The target is an SDR family oxidoreductase from Hyphomicrobiales.

Target sequence: MKDPKAALENITRCSALELGKHNIRVNSVNPTVVMTPISSGHWSQPHVAEPFLKQMPLGRWATEDEVAGPIVFLLSDAASMITGIHPPIDGGYTCR

Starting minibinder: PAEVEFDPRRGRVRITLGGVTAYLIARDRRGNSPLGAISPSEWRRAFSSPDSARSVPRLLRRHFERVDRRRPRPRLVVVIVPLLEVV

This is the structural model for those sequences.
């Protein structure tokens, strides 16, 4: 597999296309980190975090709730016309 | 090839593909997580396929056609792909 992130995004897009006629929405999200106790401890270290936070407009890691909130929204009926996208949850790290 | 693990506590499927870890979550109208009905070997086969962009939606469609006749459909599959690797 030469680009697994692109493959996963393509799976999201193709699943949205195939399943839309069944009224099933398919989206993905790209958070900076997966919320685990281990990853939080690693990414909280200043020498690890500083190169990334300097490039990030919001300049801080998202909390667990700040990652979960958009996911809960995408799973809800409030997102009923949203399918086939993969928004970052990254404080603007990738907006450039 | 894909590695697959169920997390029944959280109702999500963990997929590792080419060194990238992703999580799949789905919810039906009652808030239940319907993805557990698909076996780990079915997930692994679909994600490990050279044409996973066709095999994964086909697996989901086949499963949801069965469920659609008898109980509430899943509303969403969310694939969580972190930008930074877990160390």
């Amino acid at each position: 597999m030469k680009d697994p992130k692109a493959a996963l995004e393509n799976i999201t897009r193709c699943s949205a296309l195939e399943l839309g006629k069944h009224n099933i929405r398919v989206n993905s999200v790209n958070p900076t980190v997966v919320m685990t106790p281990i990853s939080s401890g690693h990414w909280s270290q200043p020498h690890v975090a500083e190169p990334f936070l300097k490039q990030m407009p919001l300049g801080r890691w998202a909390t667990e709730d700040e990652v979960a909130g958009p996911i809960v929204f995408l799973l809800s009926d409030a997102a009923s016309m949203i399918t086939g996208i993969h928004p970052p949850i990254d404080g603007g790290y990738t907006c450039r | 090839p894909a590695e697959v693990e169920f997390d029944p506590r959280r109702g999500r499927v963990r997929i590792t593909l080419g060194g990238v870890t992703a999580y799949l979550i789905a919810r039906d109208r009652r808030g239940n997580s319907p993805l557990g009905a698909i076996s780990p070997s079915e997930w692994r086969r679909a994600f490990s396929s050279p044409d996973s962009a066709r095999s994964v939606p086909r697996l989901l469609r086949r499963h949801f056609e069965r469920v659609d006749r008898r109980r509430p459909r899943p509303r969403l599959v969310v694939v969580i792909v972190p930008l930074l690797e877990v160390v």

Every structure and every change in binding described here is a computed prediction, not a measurement.

The first design mutates the binder with p.Pro57Leu/p.Arg73His/p.Leu83Lys, and it scores far below the starting sequence. Originally, Pro57 in the binder's second helix rests against target Cys14, Ser15 and Glu18. In the binder's loops, Arg73 hydrogen bonds to the backbone of target His22, and Leu83 lies against target Asn30, Pro31, Thr32 and Asp90. The mutant cannot be placed reliably on the target, so there are no new contacts to interpret and no single mutation to blame. The starting sequence remains the working design, on which further mutations are made.

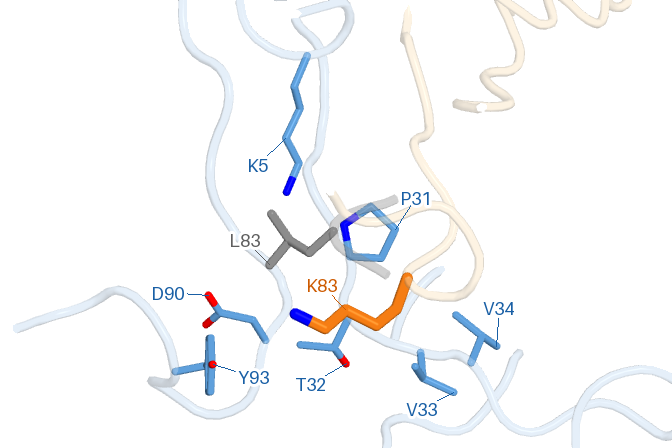
The p.Leu83Lys site, with the old side chain in gray, the new one in orange, and target residues including Pro31, Thr32 and Asp90 in blue. Only one of the repeated predictions is pictured each time, with dashes for its possible hydrogen bonds; the text counts only contacts that most of the models share.

With p.Ala53Val/p.Leu60Ile/p.Leu83Arg, predicted affinity decreases. On the binder's second helix, Val53 reaches target Asn10 and Ile11 as well as Cys14, and Ile60 keeps the contact with target Leu19. Binder Arg83, however, finds no stable partner, giving up leucine's packing and its backbone hydrogen bond to target Pro31. Neighboring Leu84 also leaves target Val33 and Trp61. A long, charged side chain may unsettle this loop, though the helix mutations could contribute. None is kept.

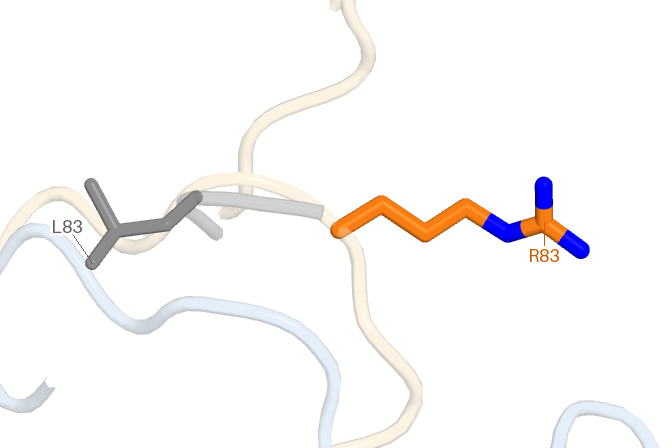
The p.Leu83Arg site, with the old binder laid onto the new pose and no target residue near enough to draw.

Further along the same loop, p.Glu85Phe leaves predicted affinity about the same. Glutamate only grazes target Trp43, whereas phenylalanine settles against both Trp43 and Val33. Meanwhile, binder Leu84 loses target Val33, Phe52 and Trp61. The loop seems to trade one hydrophobic contact patch for another, and the working design keeps Glu85.

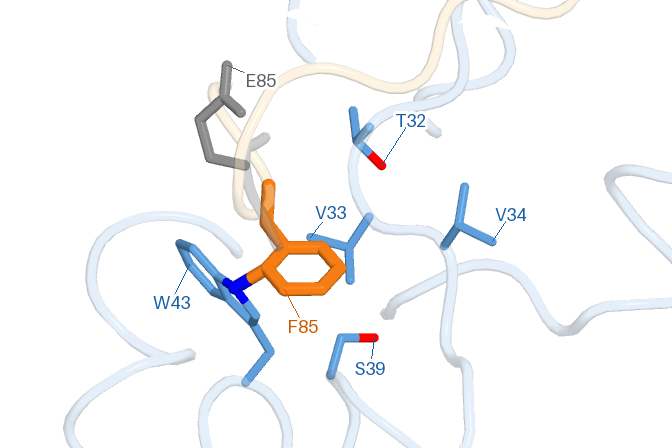
The p.Glu85Phe mutation beside target residues including Val33 and Trp43.

The predicted effect of p.Ala53Phe, in the second helix, is neutral. Both the methyl group and the much larger ring touch target Cys14, and the ring gains no further partner. The position appears to have room for bulk without rewarding it, so Ala53 stays.

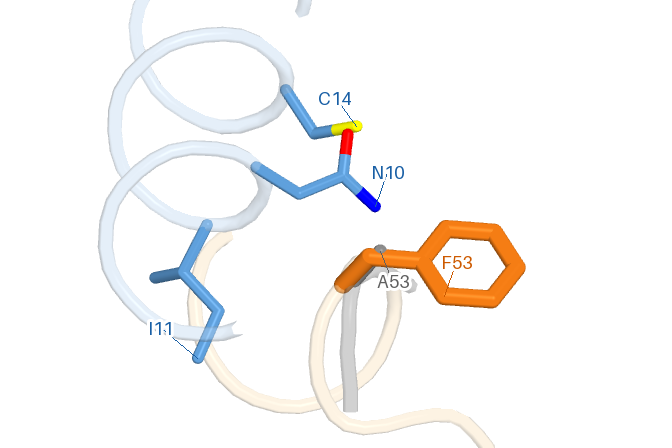
The p.Ala53Phe mutation with target Asn10, Ile11 and Cys14.

Next, p.Val77Ser in the binder's fourth strand is computed to be favorable. Val77 pairs through its backbone with Arg25 and Asn27 of a target strand. Ser77 instead hydrogen bonds to target Arg25 and the backbone of Leu74, and rests against Leu75. The pose shifts, and the strand pairing slips by one residue: binder Val78 now pairs with target Arg25 and Asn27, and binder Ile80 with target Asn27 and Val29.

Side chains alternate between the faces of a strand, so this change of register gives them new neighbors. Binder Val79, for example, now meets the hydrophobic target residues Ile71, Leu74 and Leu75. Elsewhere, binder Glu65 and Arg75 gain target His22 and Asp77, respectively, while some packing is lost, including that of binder Phe64 on target Ile24. Serine's small size and hydroxyl group plausibly favor the new arrangement. This becomes the working design.

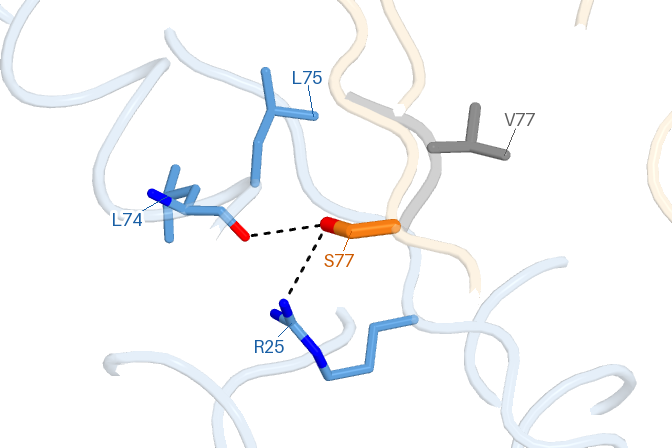
The p.Val77Ser mutation with target Arg25, Leu74 and Leu75, the old binder laid onto the new pose.

On this background, p.Pro82Ile scores level with the working design. At the end of the fourth strand, Pro82 touches target Leu8. Isoleucine keeps that contact, adds target Ser28 and Asn30, and forms a backbone hydrogen bond with target Val29. Unlike proline, it has an amide hydrogen to offer a neighboring strand. The contacts do not explain why these additions bring no predicted gain, and the mutation is not adopted here.

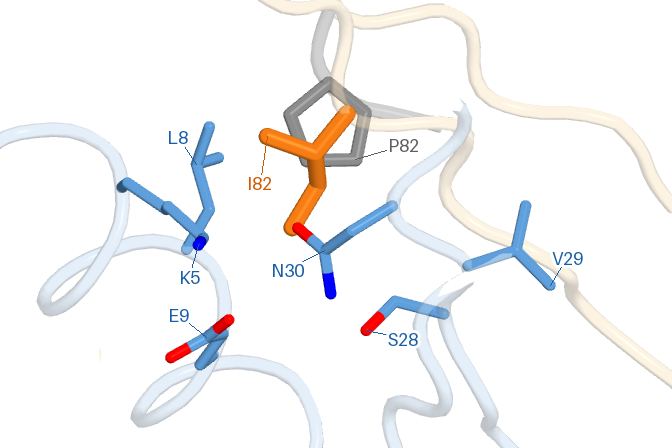
The p.Pro82Ile mutation near target Leu8, Ser28, Val29 and Asn30.

Under p.Phe47Tyr/p.Ala53Gly/p.Leu76Ile, the modelled interface deteriorates. Tyr47, in the binder's first helix, still meets target Ile11. Binder Ile76 preserves leucine's backbone pairing with target Asn23 and Arg25 and its packing against Ile24. Gly53 largely loses alanine's contact with target Cys14, and binder Pro57 and Glu65 leave target Leu19 and His22. Glycine removes a packing surface and tends to destabilize helices, which makes it a reasonable suspect, but its effect is not isolated. All three are dropped.

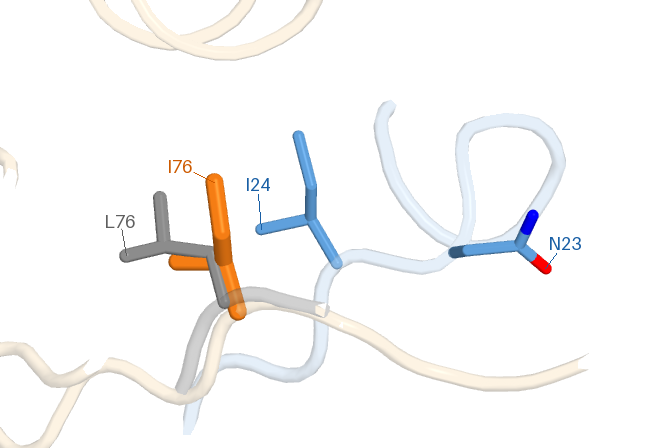
The p.Leu76Ile mutation with target Asn23 and Ile24.

The combination p.Arg61Gln/p.Ser77Ala/p.Val79Phe is computed to be unfavorable. In the second helix, Gln61 hydrogen bonds to target His22 but, being uncharged, cannot keep arginine's salt bridge with target Glu18. The pose also shifts, returning the strand to its original register: binder Ala77 pairs with target Arg25 and Asn27, and binder Phe79 with target Asn27 and Val29. Position 79 leaves the target's Ile71, Leu74 and Leu75 patch for Ile11 and Val26. This fits the idea that the serine hydroxyl holds the shifted register, although the bulky ring or the lost charge could also account for the decline. The working design is unchanged.

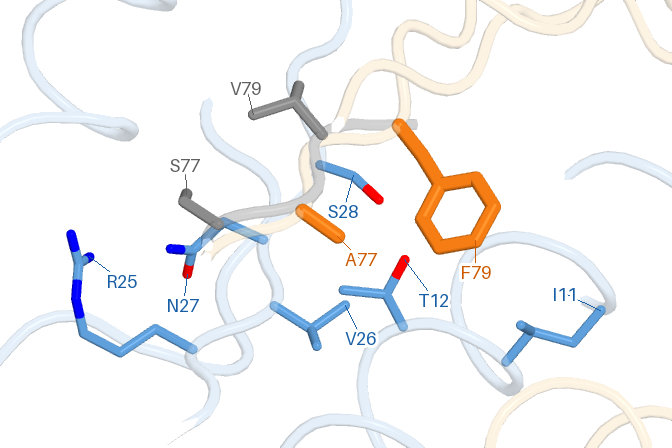
The p.Val79Phe and p.Ser77Ala mutations near target Ile11 and Arg25 through Ser28, the old binder laid onto the new pose.

For p.Ser52Gly/p.Pro57Ala/p.Ile80Gln, the predicted effect is strongly negative. In the working design's second helix, Ser52 touches target Ile11, and Pro57 touches target Ser15, Glu18 and Leu19. Binder Ile80 lies against target Ser28 within the paired strand. No trustworthy bound arrangement emerges for the mutant. A more flexible helix, the loss of proline's fit or a polar amide in the strand might each be responsible, and the design is set aside.

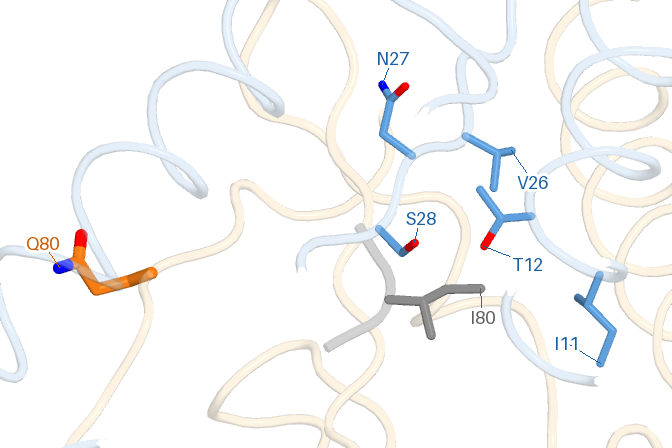
The p.Ile80Gln mutation near target Ile11, Thr12, Val26 and Ser28, the variant laid onto the earlier design's pose.

Predicted affinity holds steady with p.Val78Ile/p.Ile80Leu/p.Leu84Pro. Both strand mutations preserve the backbone pairing, with binder Ile78 against target Val26 and binder Leu80 against target Ser28. In the following loop, Pro84 rests on target Thr32, which Leu84 only brushes in this pose. The strand seems to tolerate exchanges among similar aliphatic side chains, but the working design stays as it is.

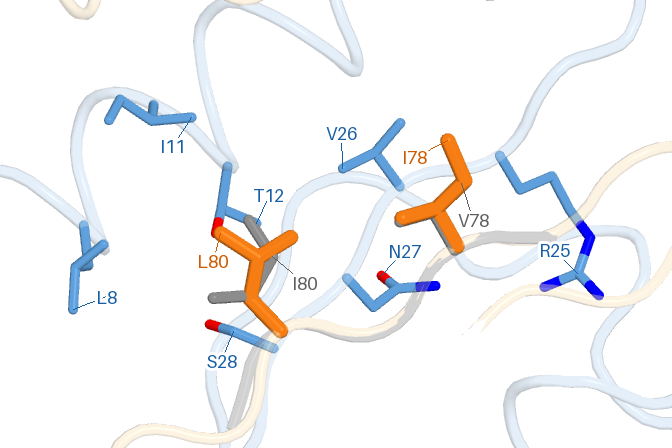
The p.Ile80Leu and p.Val78Ile mutations near target Leu8, Ile11, Val26 and Ser28.

The loop mutation p.Glu85Asp makes no appreciable difference to predicted binding. Aspartate keeps the negative charge on a shorter side chain and nearly loses contact with target Trp43. Together with the earlier phenylalanine result, this suggests that binder position 85 contributes little. Glutamate is retained.

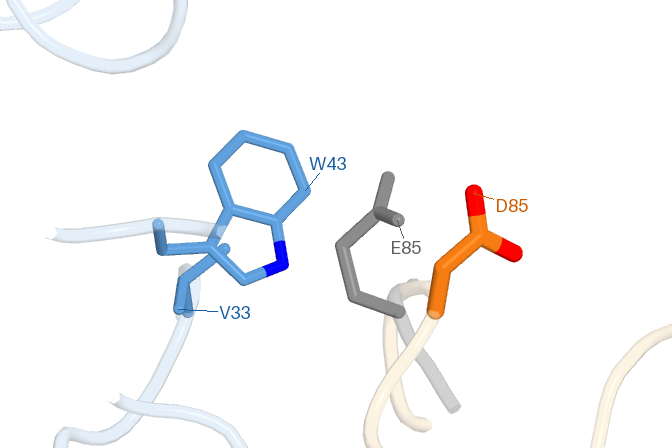
The p.Glu85Asp mutation with target Val33 and Trp43.

With p.Leu76Asn, at the start of the fourth strand, predicted affinity decreases sharply. Asparagine still touches target Ile24 and pairs with target Arg25, but the backbone bond to target Asn23 disappears. Next door, binder Ser77 loses its hydrogen bonds to target Arg25 and Leu74 and bonds to the backbone of Leu75 instead. Because the mutation stands alone, the penalty can be assigned to it. Asparagine is close to leucine in size but polar, so it probably suits target Ile24 poorly and loosens this end of the strand. Leu76 stays.

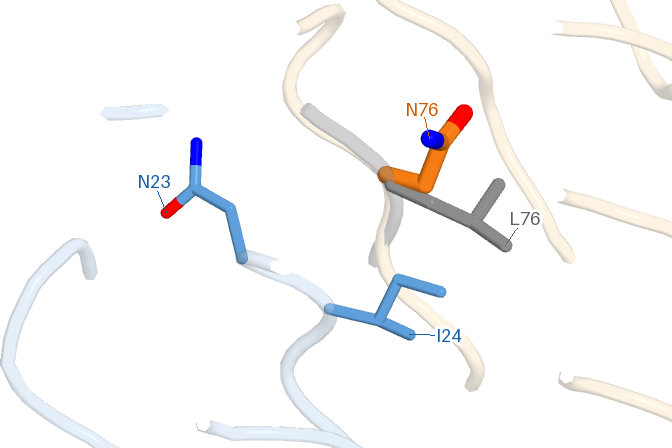
The p.Leu76Asn mutation with target Asn23 and Ile24.

Back on the second helix, p.Leu60Trp scores below the working design. Leucine touches target Leu19, and tryptophan extends that contact to target Ser15 and Val26. At the same time, binder Arg75 loses its packing and salt bridge with target Asp77. The large indole may be hard to fit without disturbing the neighboring interface, a reminder that touching more residues need not mean fitting better. The mutation is discarded.

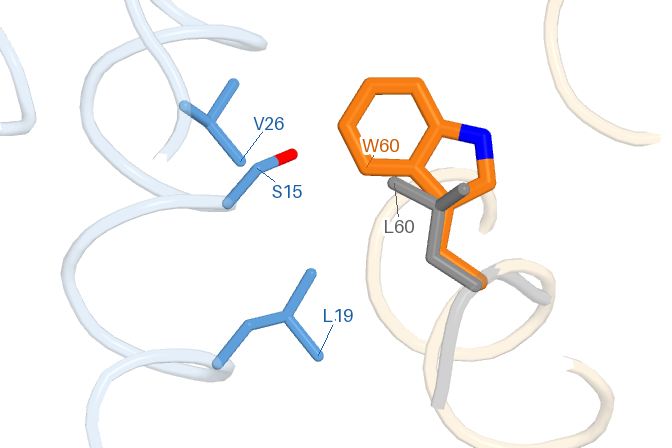
The p.Leu60Trp mutation with target Ser15, Leu19 and Val26.

When p.Val78Ile/p.Pro82Ile/p.Leu84Pro are made together, the modelled interface improves. Binder Ile78 keeps valine's backbone pairing and its contact with target Val26. Binder Ile82 extends the pairing at target Val29 and adds packing against Ser28 and Asn30, while binder Pro84 settles on target Thr32. Farther away, binder Ile25 gains target Leu75, binder Phe47 gains target Leu8, and binder Pro57 exchanges target Leu19 for Cys14.

Each mutation has already appeared in a neutral design, Ile82 alone and the other two alongside Leu80. Small benefits may add up, or the extended pairing may work best with a stiffer loop after it. No single mutation can take the credit, and all three join Ser77 in the working design.

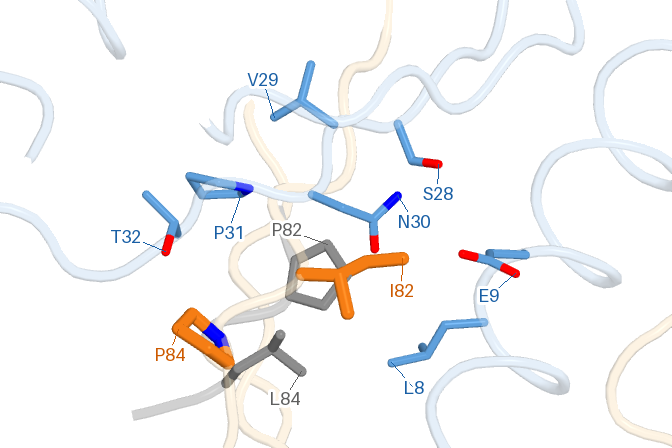
The p.Pro82Ile and p.Leu84Pro mutations near target Leu8 and Ser28 through Thr32.

The design p.Pro74Leu/p.Leu76Val/p.Ile80Leu is computed to be neutral. Binder loop position 74 stays at the fringe, skimming target Asn23 with either side chain. Val76 preserves the backbone bonds to target Asn23 and Arg25 and the contact with Ile24, consistent with a preference for a nonpolar residue there. Leu80 additionally reaches target Leu8, but other contacts fade, including that of binder Val79 with target Ile71. Gains and losses appear to cancel, and the mutations are not carried forward.

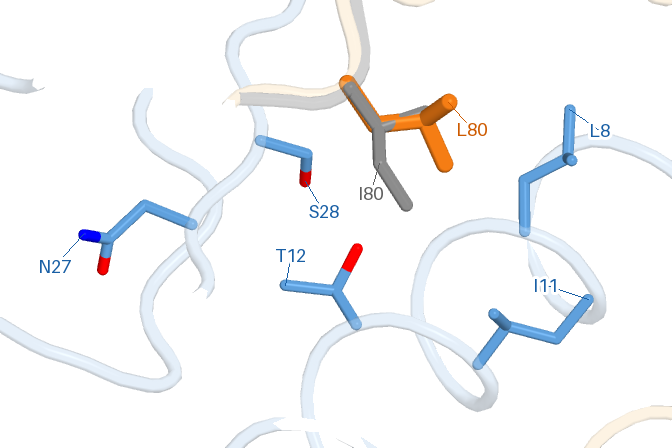
The p.Ile80Leu mutation near target Leu8, Ile11, Thr12 and Ser28.

On its own, p.Ile80Leu scores about the same as the working design. Leucine makes the same backbone bonds to target Asn27 and Val29 and the same contact with Ser28. Binder Val20 gains target Leu8, while binder Val79 and Ile82 lose target Ile71 and Asn30, respectively. Either isomer seems to serve, and Ile80 remains.

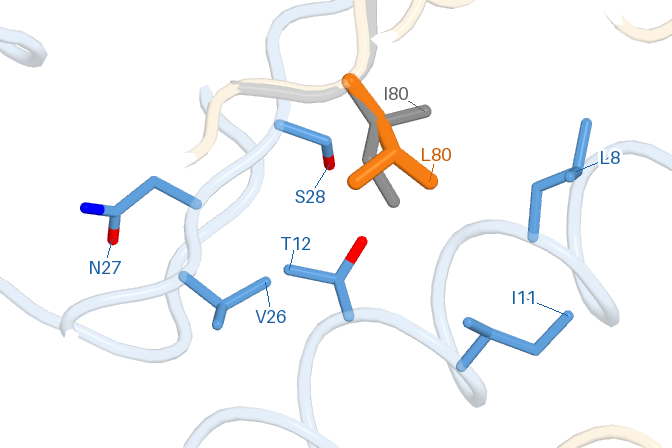
The p.Ile80Leu mutation near target Leu8, Ile11 and Val26 through Ser28.

The predicted effect of p.Ala22Trp/p.Ile82Met/p.Leu83Ile is negative. Ala22, in the binder's third strand, touches target Leu8, whereas Trp22 spreads across target Met1, Ala7, Leu8 and Ile11. Binder Leu17 and Phe47 both lose target Leu8, and Phe47 also loses Ile11, so the ring may displace existing packing. Binder Met82 keeps the bond to target Val29 but shifts its packing from Ser28 and Asn30 toward Pro4 and Lys5. Position 83 remains marginal beside target Pro31. The contributions cannot be separated, and none of the mutations is kept.

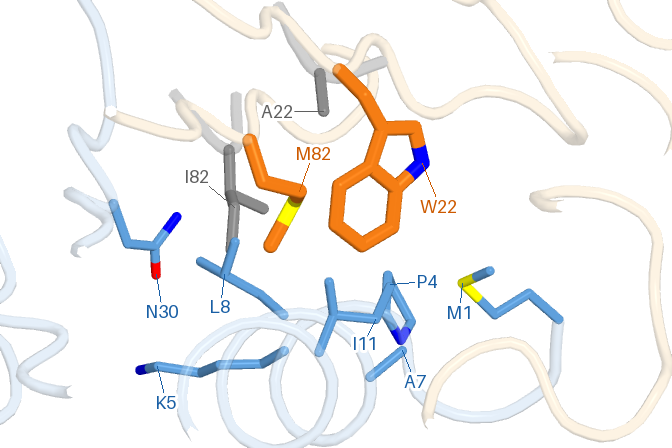
The p.Ile82Met and p.Ala22Trp mutations near target Met1, Pro4, Lys5, Leu8 and Ile11.

With p.Pro57Leu/p.Phe64Met/p.Arg75Tyr, the modelled interface deteriorates greatly. Binder Leu57 touches target Glu18 and Leu19 but gives up proline's contacts with Cys14 and Ser15. Along the same helix, Ser52 loses target Ile11 and Arg61 loses its salt bridge to target Glu18. Closer packing of binder Met64 against target Ile24 and a hydrogen bond from binder Tyr75 to target Arg25 do not compensate. Every design that replaces Pro57 fares much worse, suggesting that its compact ring helps seat the helix, though it is never mutated alone. These mutations are rejected.

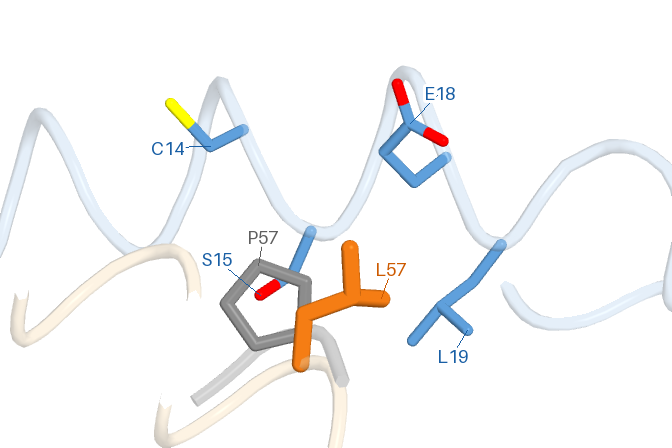
The p.Pro57Leu mutation with target Cys14, Ser15, Glu18 and Leu19.

The best design overall carries p.Val77Ser/p.Val78Ile/p.Pro82Ile/p.Leu84Pro. It scores far above the starting binder, and its interface is predicted with confidence.

Final sequence: PAEVEFDPRRGRVRITLGGVTAYLIARDRRGNSPLGAISPSEWRRAFSSPDSARSVPRLLRRHFERVDRRRPRPRLSIVIVILPEVV

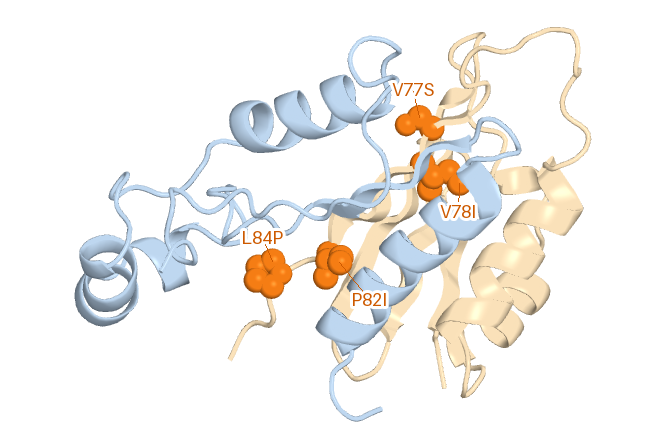
The whole final complex, with the target in pale blue, the binder in pale orange and the side chains that differ from the start as orange spheres.

Against this target, the predictions favor a binder strand that pairs along target Asn23 to Val29 through binder positions 76, 78, 80 and 82. These positions suit aliphatic side chains: leucine or valine at 76, isoleucine or valine at 78, isoleucine or leucine at 80, and isoleucine at 82, whose benefit appears in company with Ile78 and Pro84. On the strand's other face, a small hydrogen-bonding serine is favored at 77, while binder Val79 and Val81 cover the hydrophobic patch around target Val29 and Ile71.

The target helix from Pro4 to Leu19 provides the other main surface. Here the predictions favor keeping binder Leu17, Ala22 and Phe47 around target Leu8, compact Pro57 against target Cys14 and Ser15, Leu60 against target Leu19, and positively charged Arg61 opposite target Glu18, although most of these are not tested individually. Extra bulk at binder positions 53 and 85 brings no predicted gain.

The clearest things to avoid in the binder are polar asparagine at 76 and bulky tryptophan at 60. Combined mutations also argue, less directly, against replacing Pro57 or Ser77, putting glycine in the second helix, making position 80 polar or position 83 charged, and crowding position 22.